Student: The target is a DUF1579 domain-containing protein from Ignavibacteriota, possibly a single domain of it. Its site spans strands and loops rich in methionine, with some aromatic and acidic residues.

Target sequence: MKLFLSMIFCSMMLSMQSFAQEEDANKDQMKAWMEYMTPGQTHEMLAKENGSWKTKMTMWMMPGTEPMESEGMMTNEMILGGRYQKSTFTGKFMEMPMEGMNLLAYDNASKEFYAIWVDNMGTGMMTSKGKYNEETKMVEMKGTYVDPMTGNEEPFRQTMQIVDENNHVMEMFMYMDGKEFKNMHIDFTRQ

Starting 63-residue minibinder: SKRRKILKELLKKAKKLAKKKGNEKILKKLKKAEESANKAPEDVSPNPFIIQALAYILAKLEN

Folding the sequences together gives this model.
């Protein structure tokens, strides 16, 4: 009798523990979904970049060549309820008008940035993802583009630095025989 | 390299067409780009976005 009642009581206590653990796991999963759907501090930080920015672009045709300079404009806008930063670019290359568009996401689930770039000089896109790097104090993006001559994906690296609220710097790096070289530098100045 | 050959051909064609159309601003920039490319070390490959942009310029000049 005494041992039998003790076994029943222990079984009931273990069942109550199991229900509590399942309820806690469900609450954690619901919290993850709520955080996933809700713009956070990173999206608020991106929203501070809304508006027009003058661009001063420097490009290198090859390592060691004289840089080519051009000017343009980039306009940033948070879209879809403050969830994505849409950037539209207008400018020139060798006196020819060009335009492009960037979509930047910060995924609260993965805690990473994701970006796509498209322009009117091709039919493909550049894709990348990355994080804020505490050592360099920059957002560092790594991604690929497709080389039309080979059809192969090729790597690129991009950095974005907030110098202050009105001045940003972007740099882009590509690879030749495994060696990295800077092929683009952009100064952004808030207008 | 294959990119280097393409770069030279695009610059040559774009310069010829810019001259034919009397577009002196573009022609001057293309001449500078060609001079810079000719001075580059033989073992470096061109920035592919420059090749893309030159192809775009050539297409716009043809219209």
């Amino acid at each position: 009798m005494k041992l039998f009642l003790s076994m029943i009581f222990c079984s009931m206590m273990l069942s109550m523990q199991s229900f509590a653990q399942e309820e806690d796991a469900n609450k954690d999963q619901m919290k993850a979904w709520m955080e996933y759907m809700t713009p956070g501090q990173t999206h608020e930080m991106l929203a501070k970049e809304n508006g027009s920015w003058k661009t001063k672009m420097t490009m290198w045709m090859m390592p060691g060549t004289e840089p080519m300079e051009s000017e343009g404009m980039m306009t940033n806008e948070m879209i879809l309820g403050g969830r994505y930063q849409k950037s539209t670019f207008t400018g020139k290359f060798m006196e020819m008008p060009m335009e492009g568009m960037n979509l930047l996401a910060y995924d609260n689930a993965s805690k990473e940035f994701y970006a796509i770039w498209v322009d009117n000089m091709g039919t493909g896109m550049m894709t990348s993802k990355g994080k804020y790097n505490e050592e360099t104090k920059m957002v560092e993006m790594k991604g690929t583009y497709v080389d039309p001559m080979t059809g192969n994906e090729e790597p690129f690296r991009q950095t974005m630095q907030i110098v202050d609220e009105n001045n940003h710097v972007m740099e882009m790096f590509m690879y030749m025989d495994g060696k990295e070289f800077k092929n683009m530098h952009i100064d952004f100045t808030r207008q | 390299s294959k990119r280097r050959k393409i770069l030279k051909e695009l610059l040559k064609k774009a310069k010829k067409l810019a001259k034919k159309k009397g577009n002196e601003k573009i022609l001057k920039k293309l001449k500078k780009a060609e001079e810079s490319a000719n001075k580059a070390p033989e073992d470096v490959s061109p920035n592919p976005f420059i090749i893309q942009a030159l192809a775009y310029i050539l297409a716009k000049l043809e219209n």

Tutor: All structures and binding effects here are inferred by computation, not observed. Each candidate is compared with the parent sequence, meaning the best design so far.

Student: What happens with Lys29 to Arg, in the binder's second helix?

Tutor: It ranks about the same, so Lys stays. Either side chain touches target Met94 and forms a salt bridge with Glu95, which suggests that both positive groups serve equally well.

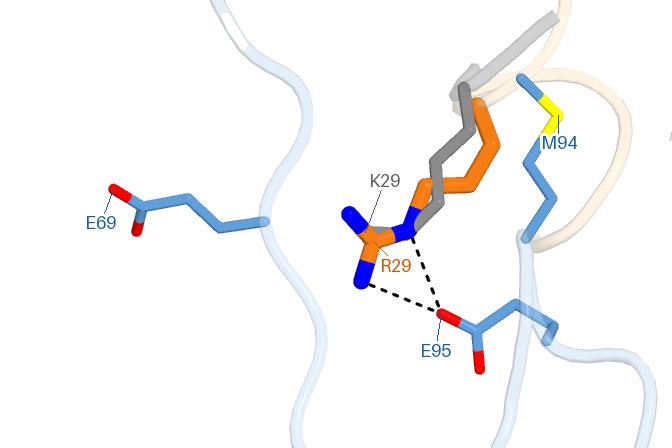
Lys29 to Arg beside target Met94 and Glu95, with the old side chain gray, the new one orange and target residues blue. Only one of the repeated predictions is pictured each time, with dashes for its possible hydrogen bonds; the text follows the consensus of the predictions, so the two can differ.

Student: And Ile50 to Met, in the third helix?

Tutor: Predicted binding is essentially unchanged, and the swap is dropped. Met keeps Ile's contacts with target Met59, Met61 and Phe93 and adds Met68. Binder Ala53 loses target Met121, however, perhaps offsetting that gain.

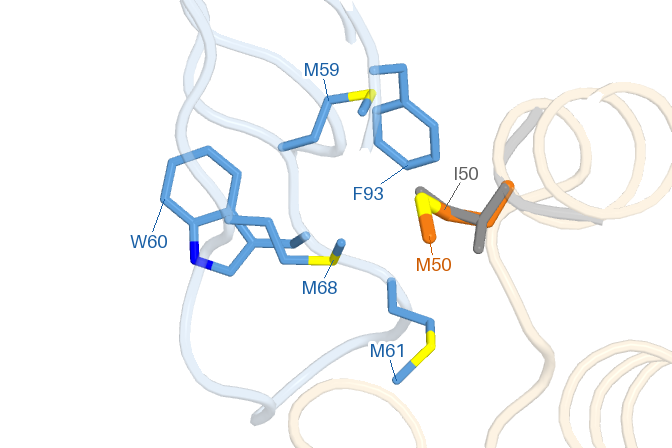
Ile50 to Met among target Met59, Met61, Met68 and Phe93.

Student: What about Asn47 to Ser in the loop before the third helix, with Tyr56 to Trp in that helix?

Tutor: This candidate ranks better and becomes the parent sequence. Tyr touches target Met121 and hydrogen-bonds to the Pro97 backbone. Trp spreads across target Phe93, Met96, Pro97, Met98, Asn120 and Met121, bonding to the Asn120 backbone instead. Ser keeps a backbone hydrogen bond with target Met61 but gives up Asn's bonds to Trp60 and Asn183. A broad indole ring suits flexible, greasy methionines, though the paired swaps leave the credit unsettled.

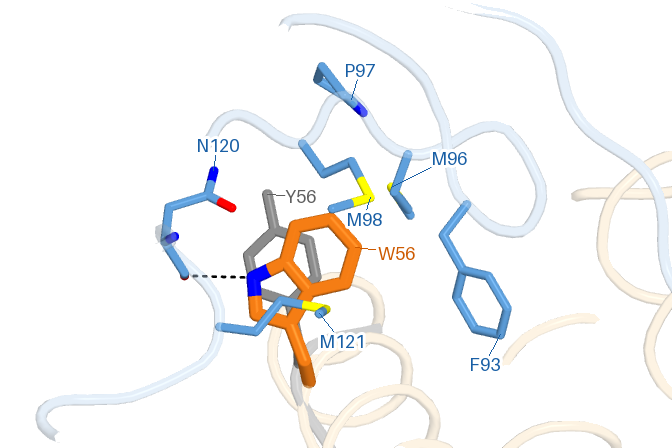
Tyr56 to Trp with target Phe93, Met96, Pro97, Met98, Asn120 and Met121.

Student: Suppose we take Trp56 to Tyr, plus Leu61 to Phe near that helix's end?

Tutor: Predicted binding is much weaker, so neither is kept. Tyr retreats to target Met121 and the Pro97 backbone, while Phe has no lasting contact to replace Leu's with target Met96. Both losses may contribute.

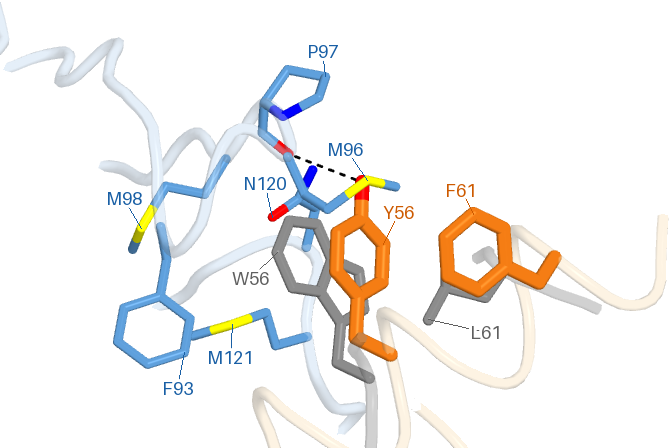
Trp56 to Tyr and Leu61 to Phe near target Met96, Pro97 and Met121.

Student: And Trp56 to Tyr with Arg4 to Met, in the first helix?

Tutor: That ranks lower, and the parent sequence stands. Position 4 touches target Met62 either way, whereas Tyr loses target Phe93, Met96 and Met98. The smaller ring is the likelier cause, although it is not isolated.

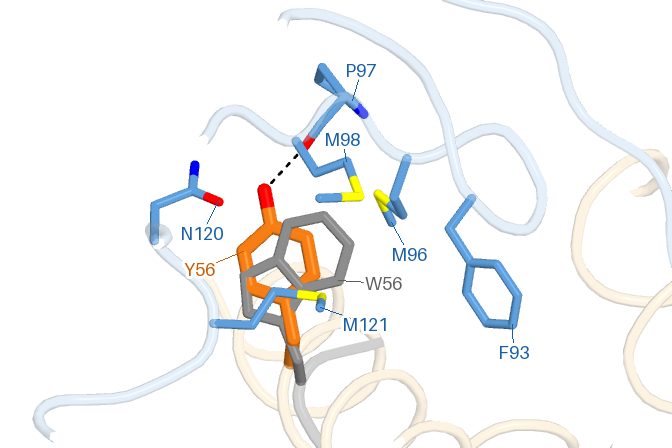
Trp56 to Tyr beside target Phe93, Met96, Met98 and Asn120.

Student: How about Lys29 to Leu with Trp56 to Phe?

Tutor: The modelled interface deteriorates, and both swaps are discarded. Leu still meets target Met94 but cannot form the Glu95 salt bridge. Phe reaches only target Asn120 and Met121 and has no side-chain hydrogen-bond donor, so aromatic character alone may be insufficient.

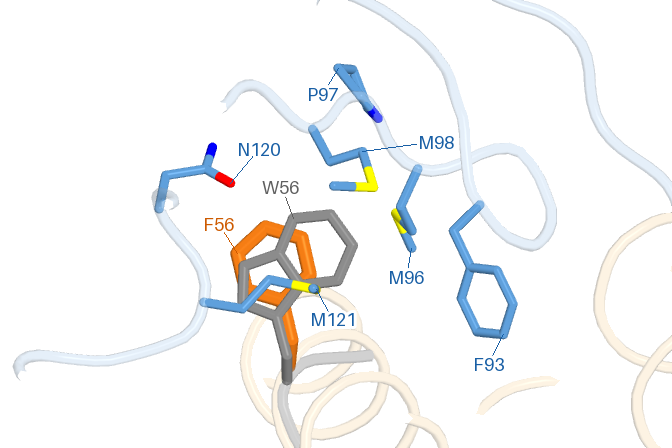
Trp56 to Phe near target Met96, Met98, Asn120 and Met121.

Student: What does Leu61 to Lys do alone?

Tutor: It is predicted to weaken binding greatly, so Leu stays. Leu rests against target Met96, but with Lys the model finds no reliable bound arrangement. A charge probably suits this nonpolar spot poorly, though there are no trustworthy new contacts to confirm that.

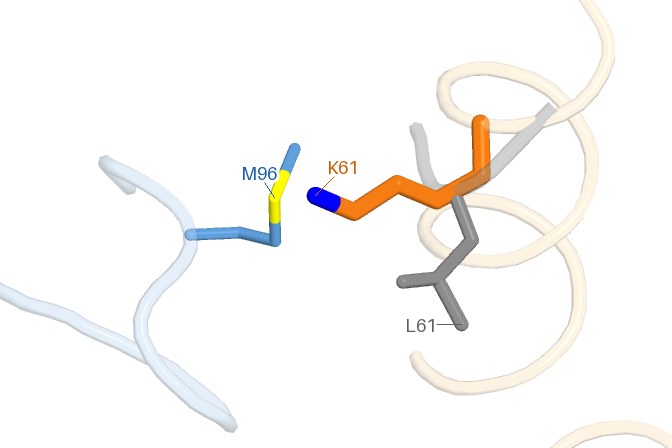
Leu61 to Lys with target Met96.

Student: And Ala40 to Val, in the loop after the second helix?

Tutor: The modelled interface improves, and Val joins the parent sequence. Ala touches only target Met62, while Val also reaches Gly64 and Thr65. Its extra methyl groups seem to fill space along that target loop.

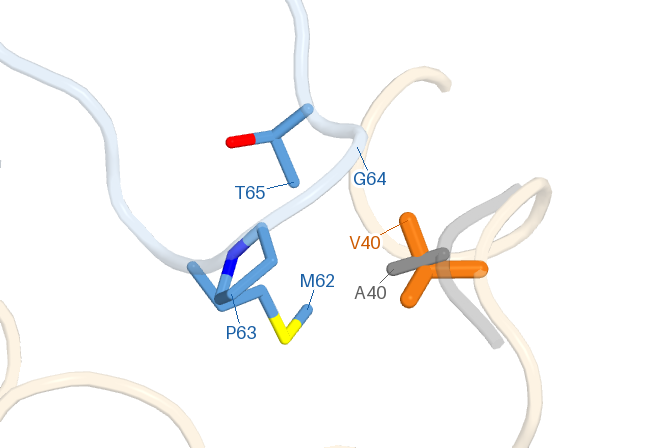
Ala40 to Val beside target Met62, Pro63, Gly64 and Thr65.

Student: What about Ile57 to Glu, in the third helix?

Tutor: It ranks far worse and is set aside. Ile lies against target Phe93, Met94 and Met96, and Glu loses Phe93. Putting a carboxylate among these nonpolar groups probably costs it water without supplying a charged partner.

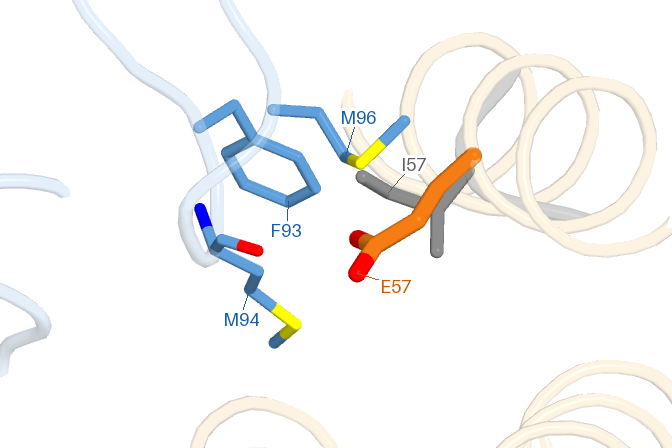
Ile57 to Glu among target Phe93, Met94 and Met96.

Student: And Phe49 to His, near the start of that helix?

Tutor: The ranking hardly moves, so Phe remains. His retains target Met126 and Met174 while losing Met172, suggesting that this position tolerates a smaller, more polar ring.

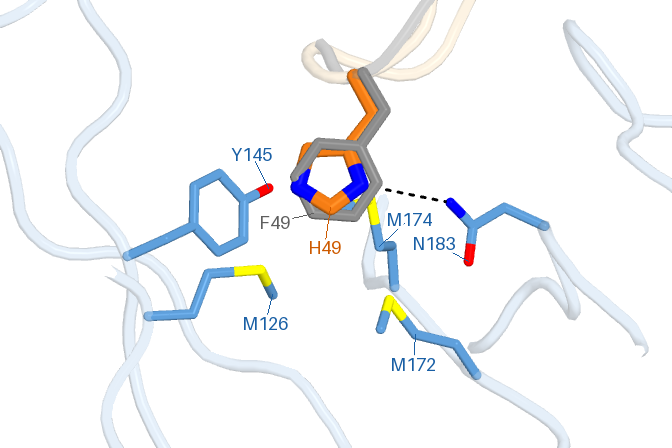
Phe49 to His near target Met126, Met172 and Met174.

Student: What if Lys29 to Ile, Val40 to Thr, Phe49 to Trp and Leu54 to Val come together?

Tutor: Predicted binding is far weaker, and none carries forward. Ile forfeits the salt bridge to target Glu95, and Thr loses Gly64 and Thr65. Trp leaves Phe's partners for target Met59 and Phe93, while the shorter Val, in the third helix, no longer holds Met94. Any of these could matter.

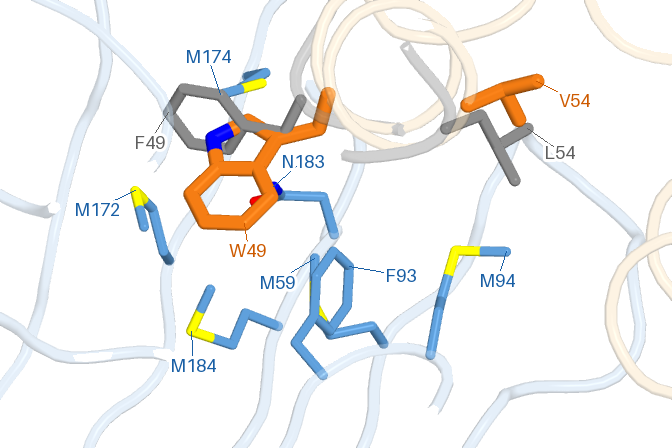
Phe49 to Trp and Leu54 to Val with target Met59, Phe93, Met94 and Met174.

Student: How does Ile6 to Val fare, in the first helix?

Tutor: It ranks about level with the parent sequence, which is retained. Both residues touch target Met149, so Ile's extra carbon appears to add little.

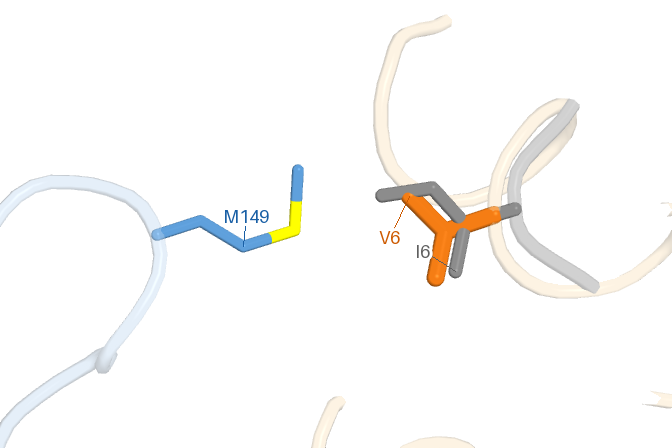
Ile6 to Val beside target Met149.

Student: What about Ile26 to Thr and Leu27 to Tyr in the second helix, with Phe49 to Ile and Ile50 to Met?

Tutor: Together they are predicted to strengthen binding, and all enter the parent sequence. Thr trades contact with target Glu95 for a hydrogen bond to the Met94 backbone. Position 27 makes no persistent target contact either way. Binder Ile49 keeps target Met174 and exchanges Met126 and Met172 for Tyr145. Binder Met50 meets target Met61, Met68 and Phe93, as Ile does here. That swap alone is neutral in the starting design, and no single change can claim this gain.

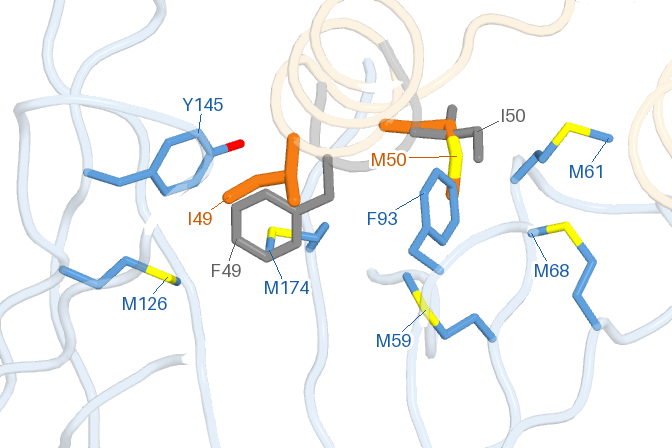
Ile50 to Met and Phe49 to Ile with target Met61, Met68, Phe93, Tyr145 and Met174.

Student: And Met50 to Phe with Trp56 to Lys?

Tutor: The modelled interface deteriorates sharply, so both are rejected. Phe keeps Met's partners and adds target Met94. Lys preserves the bond to the target's Asn120 backbone but loses Met96 and Met98. Lost nonpolar coverage may be responsible, or the rigid Phe may displace its neighbours, since binder Lys29 also loses its salt bridge.

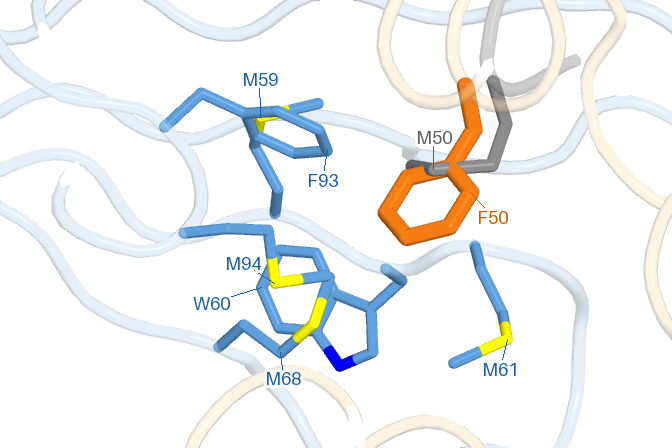
Met50 to Phe among target Met61, Met68, Phe93 and Met94.

Student: What of Arg3 to His, Lys29 to Arg, Leu30 to Glu and Gln52 to Glu, spread over all three helices?

Tutor: This candidate ranks far lower and is not adopted. His replaces a salt bridge to target Asp147 with a hydrogen bond, while Arg at 29 maintains the Glu95 bridge. Binder Glu30 only grazes target Met94, which Leu sits against. Binder Glu52 loses Gln's bond to the target's Met121 backbone and lies near Asp119, where like charges probably repel. The individual costs cannot be separated.

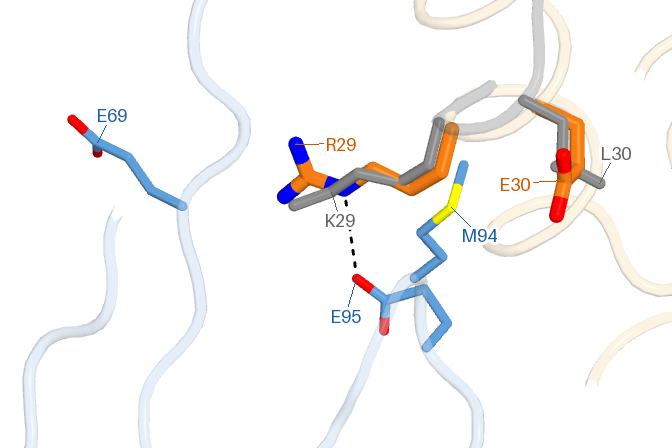
Lys29 to Arg and Leu30 to Glu near target Glu69, Met94 and Glu95.

Student: And Leu11 to Gln in the first helix, with Lys25 to Glu in the second?

Tutor: Predicted binding is weaker, so the parent sequence holds. Position 11 only brushes target Met61 and position 25 touches Glu95 in both versions, so these contacts explain little. Repulsion between the glutamates is plausible, as is a cost from losses elsewhere, including binder Leu54 against target Phe93.

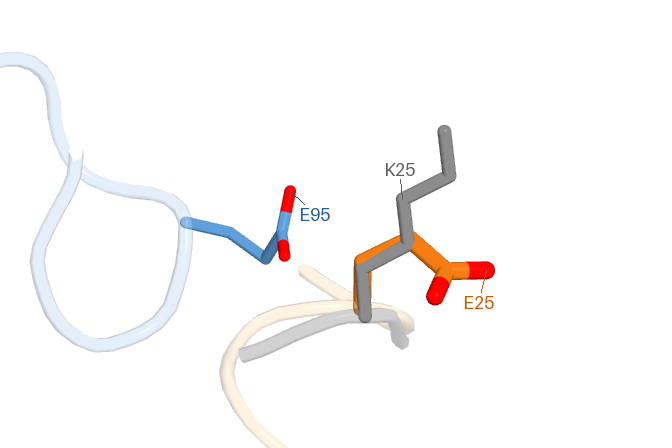
Lys25 to Glu beside target Glu95.

Student: Which design comes out best overall?

Tutor: The one carrying Ile26 to Thr, Leu27 to Tyr, Ala40 to Val, Asn47 to Ser, Phe49 to Ile, Ile50 to Met and Tyr56 to Trp. It ranks far better than the start, and its interface is predicted with confidence.

Final sequence: SKRRKILKELLKKAKKLAKKKGNEKTYKKLKKAEESANKVPEDVSPSPIMIQALAWILAKLEN

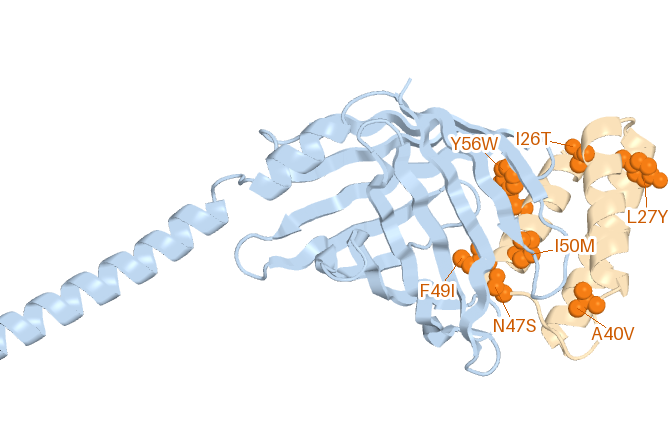
The whole final complex, with the target pale blue, the binder pale orange and side chains that differ from the start as orange spheres.

Student: So what does this target want from a binder?

Tutor: The predictions favor a nonpolar third helix covering the target's methionines and Phe93. That means Ile at 57, Leu at 61 and Trp at 56, which combines broad coverage with a hydrogen bond to the target backbone. Ile or Met serves at 50, while 49 appears more tolerant, with Phe, His or, alongside other swaps, Ile. Beyond that helix, they favor Val at 40 against the target's Met62 loop, and probably positive residues at 29 and 3, facing target Glu95 and Asp147.

They disfavor Glu at 57 and Lys at 61, both charges on a greasy surface. With less certainty, because those swaps come in groups, they also argue against replacing binder Trp56 with anything smaller, or placing acidic side chains near target Met94, Glu95 and Asp119.